How do you grip a protein surface where greasy patches sit among charged side chains? A binder has to cover the aromatic rings and leucines without stranding the neighboring lysines and arginines away from water or a partner. That is the problem posed by this site on a gamma-glutamylcyclotransferase family protein from Hexapoda.

The target sequence is: MYVFVYGTLKRGCPNHYVIENKDNGAAEYVSDGKTKDLFPLIVTTKYEVPFLLDKRGHGKNVSGEIYKIDDKMLQFLDKFEHNPDVYIREEAEIEIIPPTNGHPKTVTAWIFVFHSFRDDLLDEEYFENYICNNYDVLRSISGKVSPEERKQLLDTLRKEIGS

The starting design, a helical minibinder of 73 residues, is: QTAPEVYRQVLSEADPLERAEVIFVVRLFLGAEFEMELAEGEVEEDEDEEFLRELAEVLRELLEEVRRRLRQR

Backbone model:
């Protein structure tokens, strides 16, 4: 089965390491992709969080990555995305980028969409592509964090919210 | 109240946008796997009690900070 990722799970993004961790299941990069339907991709809040809104027919054809996954990885991603409390997963047609001769140009893949939102989010700017390099100050924490690191990072977080 | 209980309460009190940002911040600073353990209540029993107590305080402070920032938009 396939999943399409458009946010922090992409290569070079802070959470990509969870897809690479074989303890979470099997995942194999297939190709870049683009949604065939329009979706609103917004990037908002202080931390530039990506939200793919559950409003097909609005926004842009969204760029991302296609992975072939097993059931174990799908169950992990459901937990990772807090399905159904925060994101829900839907099937979507994804165009394979770049196109190849003699092969299907689209695949049906799971996507995780933000379903419970106020309509004022639909007034935000729509993006085609989410770029993680806007996190330069916080990207040093990408990957698994040890107990000792967590203690130090908690102090950093407390100072940040206290400012 | 334990840190996982506080975390689940924080997430339940948050509206959907606040909840997503809280989760994102916890993952960014403490790691995605640790955040998932908190959400499931699976934090190790012998984890540092002082750390967990401090974490519970920070989680409530984080929700209030997220709310403040979103209201100023």
């Amino acid at each position: 089965m396939y999943v399409f990722v458009y946010g922090t799970l992409k290569r070079g993004c802070p959470n990509h390491y969870v897809i690479e961790n074989k303890d979470n299941g099997a995942a194999e990069y297939v190709s870049d992709g683009k949604t065939k339907d329009l979706f609103p991709l917004i990037v908002t809040t202080k931390y530039e969080v990506p939200f793919l809104l559950d409003k097909r027919g609005h926004g842009k054809n969204v760029s991302g990555e296609i992975y072939k996954i097993d059931d174990k990885m799908l169950q992990f991603l459901d937990k990772f995305e807090h399905n159904p409390d925060v994101y829900i997963r839907e099937e979507a047609e994804i165009e394979i980028i770049p196109p190849t001769n003699g092969h299907p140009k689209t695949v049906t893949a799971w996507i995780f969409v933000f379903h419970s939102f106020r309509d004022d989010l639909l007034d935000e700017e729509y993006f085609e592509n989410y770029i993680c390099n806007n996190y330069d100050v916080l990207r040093s924490i990408s990957g698994k964090v040890s107990p000792e690191e967590r203690k130090q990072l908690l102090d950093t977080l407390r100072k940040e919210i206290g400012s | 109240q334990t840190a996982p209980e506080v975390y689940r309460q924080v997430l339940s009190e948050a509206d959907p946008l606040e909840r997503a940002e809280v989760i994102f911040v916890v993952r960014l600073f403490l790691g995605a796997e640790f955040e998932m353990e908190l959400a499931e209540g699976e934090v190790e029993e012998d984890e540092d009690e002082e750390f967990l107590r401090e974490l519970a305080e920070v989680l409530r402070e984080l929700l209030e900070e997220v709310r403040r920032r979103l209201r100023q938009r």

All structures and outcomes here are computational predictions, and none has been checked in the lab.

The binder meets the target with three helices. Helix 2 lies across the target's Tyr47, Val49 and Phe114, helix 3 reaches its Phe76 and Phe80, and helix 4 runs along its Leu154, Leu157 and Ile161. Each variant is made from the best design so far and compared with it.

The first variant changes proline 16 to tyrosine, alanine 32 to phenylalanine and phenylalanine 51 to leucine. On the target, the proline touches Phe114 and Ser116, the alanine's backbone hydrogen-bonds to Tyr17, and the phenylalanine rests against Arg150, Lys151 and Leu154. The combination ranks far lower and is dropped. The new Phe32 reaches the target's Tyr17, Val18, Phe76 and Phe80, and the other two replacements also make contact, but the binder's Glu21 loses its hydrogen bond to target Thr45. The added bulk may unseat helix 2, though no single substitution can be blamed.

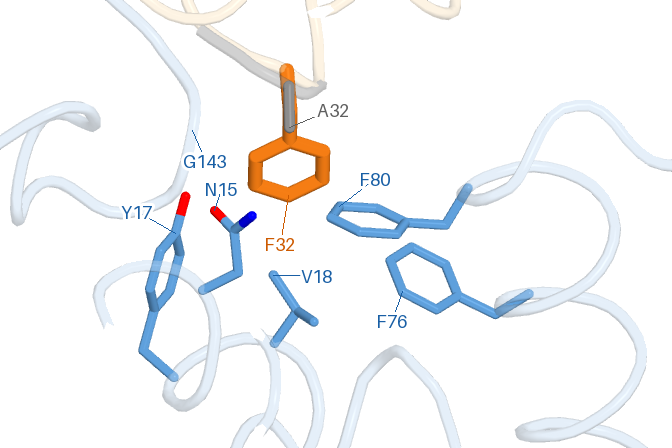
Alanine 32 to phenylalanine, with the old side chain in gray, the new one in orange, and target residues including Tyr17, Phe76 and Phe80 in blue. In every panel, a dashed line is a polar contact in that particular model; the description keeps to bonds found in a majority of the models.

Proline 16 to tryptophan alters only the residue beside the target's Phe114 and Ser116. It is predicted to impair binding, so proline stays. Tryptophan keeps both neighbors and adds His115, so lost contacts are not the explanation. Proline often suits the start of a helix, and its rigidity may be worth more here than a large ring.

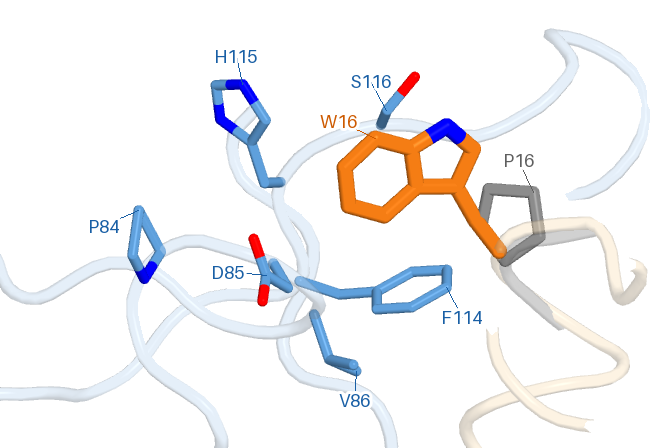
Proline 16 to tryptophan, beside target Phe114, His115 and Ser116.

Phenylalanine 51 to tryptophan enlarges the binder's ring against target Arg150, Lys151 and Leu154. The predicted effect is neutral, and the substitution is not kept. Tryptophan adds a hydrogen bond to the Arg150 backbone, perhaps offset by the binder's Leu30 losing touch with target Leu154.

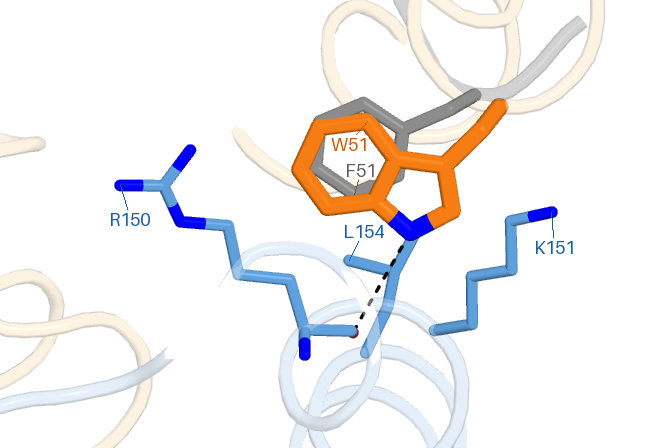
Phenylalanine 51 to tryptophan, with target Arg150, Lys151 and Leu154.

Phenylalanine 34 to valine shrinks another side chain that leans on target Arg150. This variant ranks about the same and is set aside. Valine makes no lasting contact with the target, which suggests that the ring contributes little.

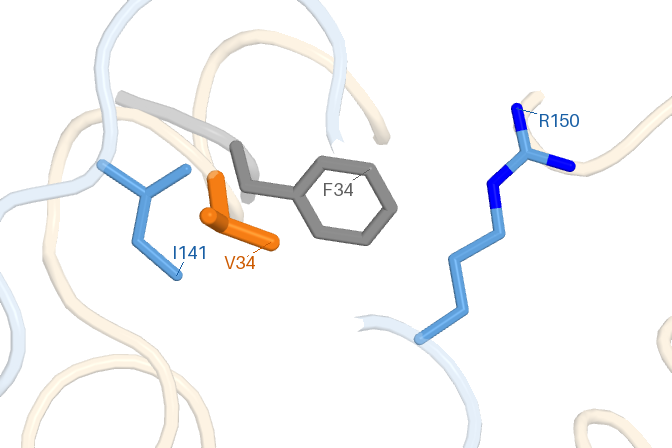
Phenylalanine 34 to valine, near target Ile141 and Arg150.

Next come alanine 32 to tryptophan, glutamate 54 to methionine and arginine 69 to tryptophan. The alanine's backbone bonds to target Tyr17, the glutamate pairs with target Arg158 while lying near Asp155, and the arginine sits against the like-charged target Lys46. Together they are predicted to be neutral, and none is retained. On the target, Trp32 covers Tyr17, Val18, Phe76 and Phe80, Met54 meets Leu154 and Arg158, and Trp69 meets Lys46 and Tyr47. The extra packing may only repay the loss of the salt bridge and of a hydrogen bond from binder Glu33 to target Asn21.

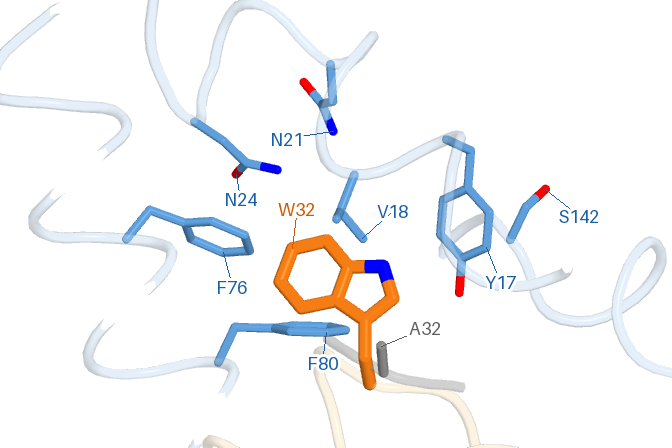
Alanine 32 to tryptophan, among target Tyr17, Val18, Phe76 and Phe80.

Leucine 70 to serine replaces a residue near the end of helix 4 that only grazes target Thr45. It is predicted to improve binding, and this becomes the best design so far. Serine has no steady partner, but binder Leu17 now touches target Phe114, and binder Leu28 touches target Tyr135. Removing a bulky, poorly used side chain may let helix 2 settle more closely.

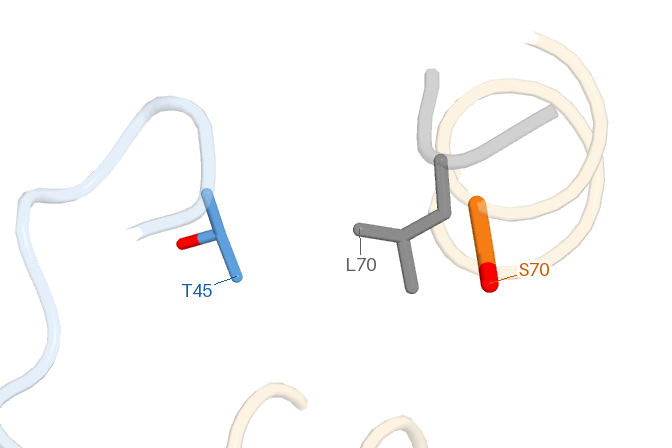
Leucine 70 to serine, near target Thr45.

Glutamate 57 to glutamine takes the charge off a residue that forms a salt bridge with target Arg158. The ranking hardly moves, and glutamate stays. Glutamine holds no stable contact, so the bridge seems dispensable, as ion pairs exposed to water often are.

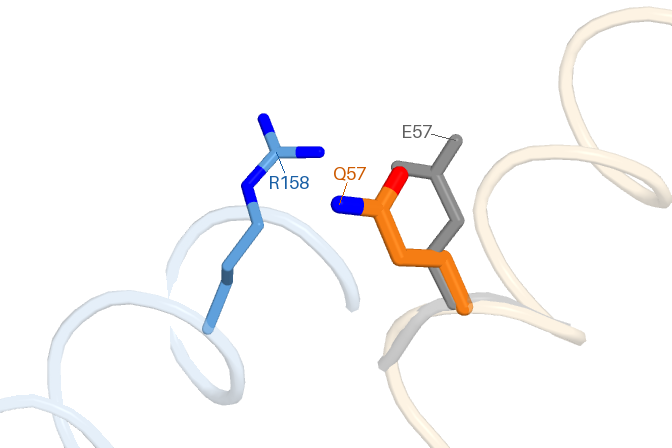
Glutamate 57 to glutamine, beside target Arg158.

Leucine 17 to valine shortens a side chain lying against the target's Phe51, Phe114 and Leu121. The substitution is predicted to be neutral and is not adopted. Valine reaches only Phe114, implying that the other two hydrophobic contacts are not essential at this position.

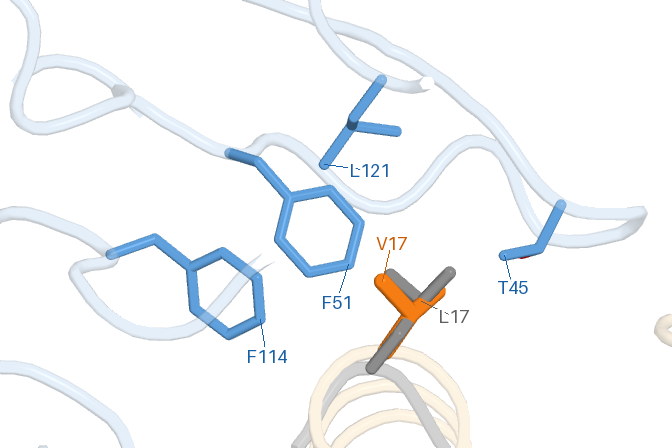
Leucine 17 to valine, with the target's Phe51, Phe114 and Leu121.

Glutamate 54 to glutamine neutralizes a residue close to the negative charge of target Asp155. It ranks level with the best design so far, which stands. Glutamine just brushes target Leu154 and Arg158, and any relief from repulsion appears too small to matter.

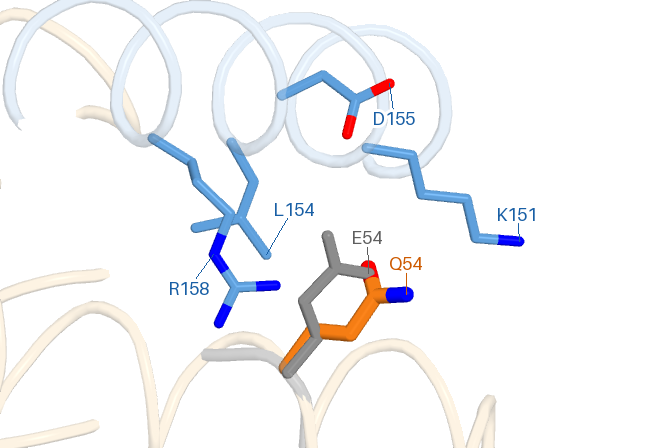
Glutamate 54 to glutamine, near target Leu154, Asp155 and Arg158.

Another variant combines glutamate 35 to glutamine, methionine 36 to alanine and leucine 62 to valine. On the target, the glutamate hydrogen-bonds to His82, the methionine spans Phe76, Lys79 and Phe80, and the leucine touches Ile161. The set is predicted to be strongly deleterious and is discarded. Glutamine still bonds to His82 and valine still reaches Ile161, but alanine retains only Phe76. Uncovering that aromatic patch is a plausible cause, although the methionine is never changed alone.

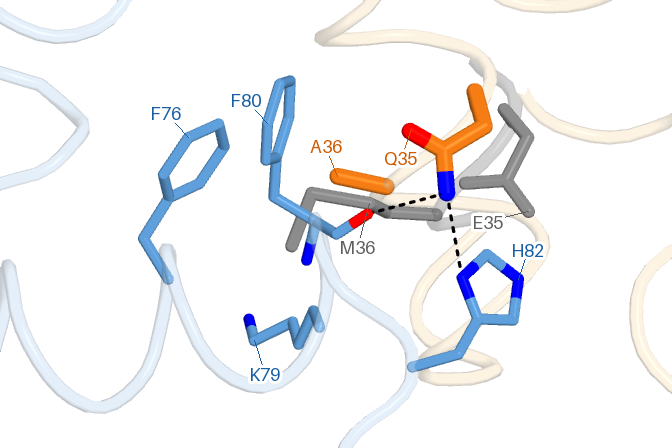
Methionine 36 to alanine and glutamate 35 to glutamine, with target Phe76, Lys79, Phe80 and His82.

Glutamate 61 to tryptophan replaces another salt-bridge partner of target Arg158. Predicted binding is essentially unchanged, so glutamate remains. The ring lies on target Arg158 and Ile161, while binder Glu57 also loses its bridge to Arg158. Packing and charge pairing may trade about evenly here.

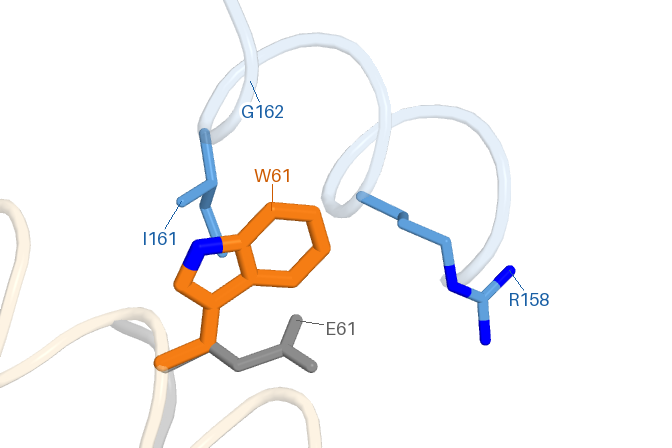
Glutamate 61 to tryptophan, beside target Arg158 and Ile161.

Arginine 27 to lysine changes a residue that rests on target Phe80 and hydrogen-bonds to its backbone. The variant ranks higher and is carried forward. Lysine preserves both interactions, and the binder's Phe24, Phe29 and Ala32 gain contacts with the target's Pro50, Tyr47 and Phe80, respectively. Its smaller charged tip may satisfy the same backbone carbonyl while letting the surrounding surfaces draw closer.

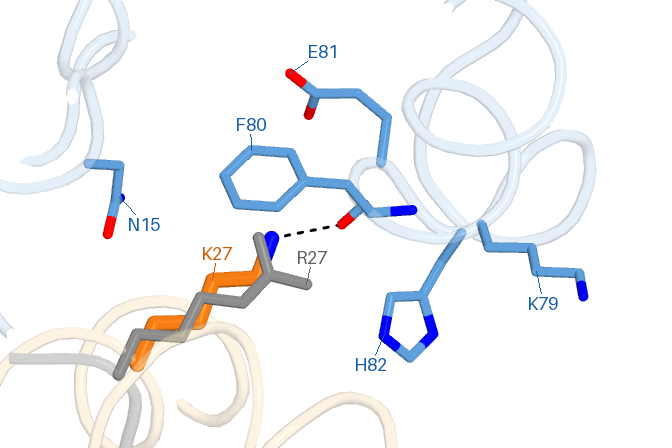
Arginine 27 to lysine, near target Lys79, Phe80, Glu81 and His82.

Leucine 17 to glutamate, glutamate 40 to alanine and glutamate 65 to aspartate arrive together. The leucine touches the target's Phe51, Phe114 and Leu121, Glu40 pairs with target Lys79, and Glu65 lies against target Ile161. The trio is predicted to be beneficial, and all three join the best design so far. Glu17 lies along target Phe114 and Phe117 and engages Arg118 through both a salt bridge and a hydrogen bond to its backbone. Asp65 adds a salt bridge to target Lys46, while Ala40 has no steady partner. Better charge matching is a likely reason, but the credit cannot be divided.

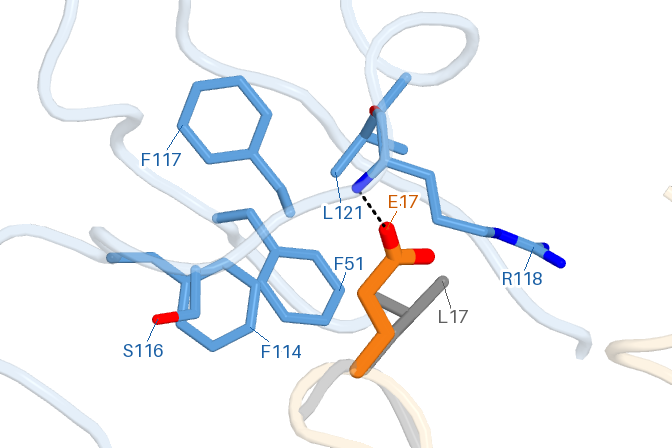
Leucine 17 to glutamate, with target Phe114, Phe117 and Arg118.

The following variant changes glutamate 17 to aspartate, phenylalanine 24 to glycine and leucine 30 to alanine. On the target, the glutamate holds Arg118, the phenylalanine nestles among Thr8, Tyr47, Val49 and Pro50, and the leucine meets Leu153 and Leu154. These substitutions are predicted to impair binding severely and are rejected. Aspartate keeps the salt bridge but loses the backbone hydrogen bond, and glycine and alanine scarcely reach the target. Lost hydrophobic packing and glycine's tendency to weaken helices probably contribute, though the effects are not separated.

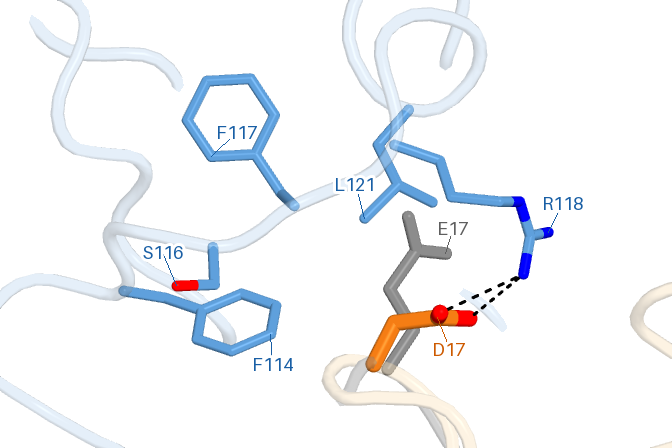
Glutamate 17 to aspartate, with target Phe114, Phe117 and Arg118.

Arginine 19 to lysine swaps the positive residue lying on target Val86. It ranks about the same, and arginine stays. Lysine makes the same contact, so either side chain's hydrocarbon stem seems to serve.

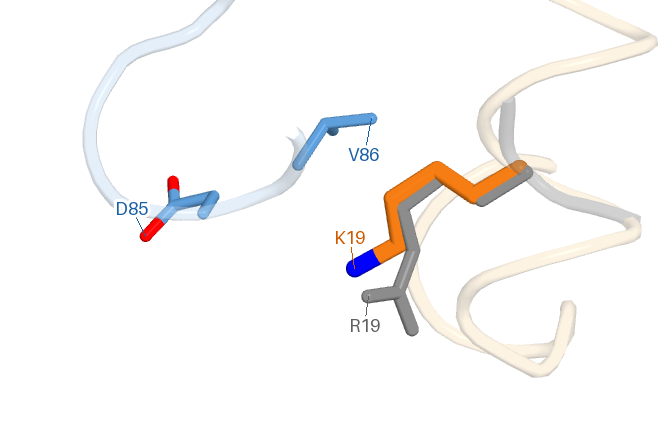
Arginine 19 to lysine, beside target Asp85 and Val86.

Phenylalanine 51 to methionine puts a flexible chain where the binder's ring meets target Arg150, Lys151 and Leu154. The prediction is neutral, leaving phenylalanine in place. Methionine still touches Arg150 and Leu154. Since tryptophan is also tolerated, a sizable hydrophobic side chain appears sufficient.

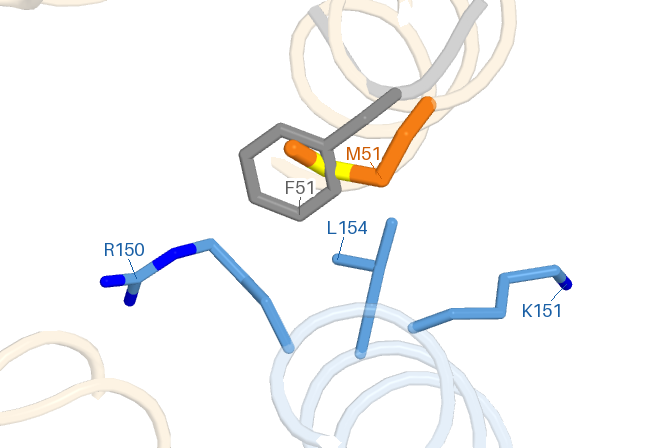
Phenylalanine 51 to methionine, with target Arg150, Lys151 and Leu154.

Glutamate 37 to aspartate shortens a residue in only glancing contact with target Lys144. This too is predicted to be neutral and is not kept. Aspartate finds no consistent partner, presumably with little to lose.

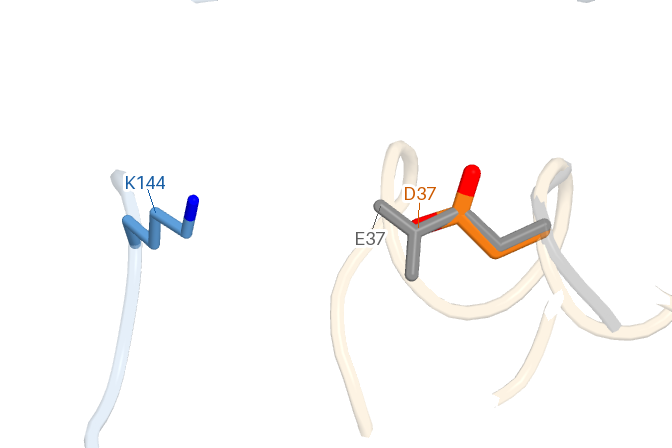
Glutamate 37 to aspartate, near target Lys144.

The best design overall carries leucine 17 to glutamate, arginine 27 to lysine, glutamate 40 to alanine, glutamate 65 to aspartate and leucine 70 to serine. It ranks far higher than the start, and its interface is predicted with confidence.

Its sequence is: QTAPEVYRQVLSEADPEERAEVIFVVKLFLGAEFEMELAAGEVEEDEDEEFLRELAEVLRELLEDVRRRSRQR

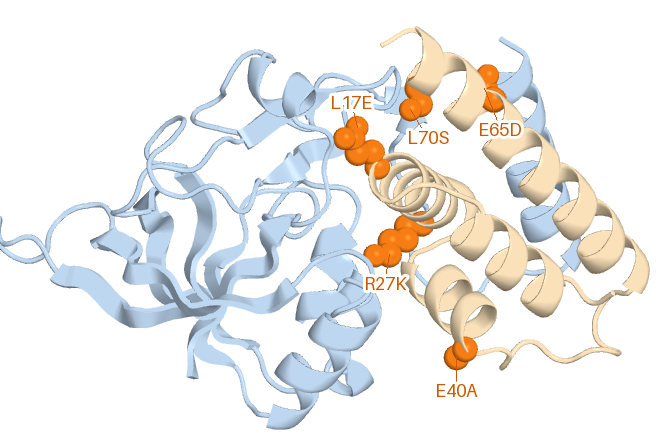
The final complex, with the target in pale blue, the binder in pale orange and side chains that differ from the start as orange spheres.

For this target, the predictions favor a hydrophobic center on the binder: Phe24 against the target's Tyr47 and Val49, Leu30 against its Leu153 and Leu154, and Met36 across its Phe76 and Phe80. Helix 4 extends that surface over the target's Leu154 to Ile161, with phenylalanine, tryptophan or methionine all acceptable at binder position 51. Around the center, the predictions favor proline at 16, lysine at 27 to meet the target's Phe80 backbone, and serine over leucine at 70. Acidic residues at 17 and 65, facing the target's Arg118 and Lys46, are favored as part of a combined change.

The main things to avoid are a large aromatic at binder position 16 and cutting down the central hydrophobic side chains, although the evidence for the latter comes from grouped substitutions. Simply adding contact is not enough, since no variant that introduces a tryptophan is predicted to improve binding.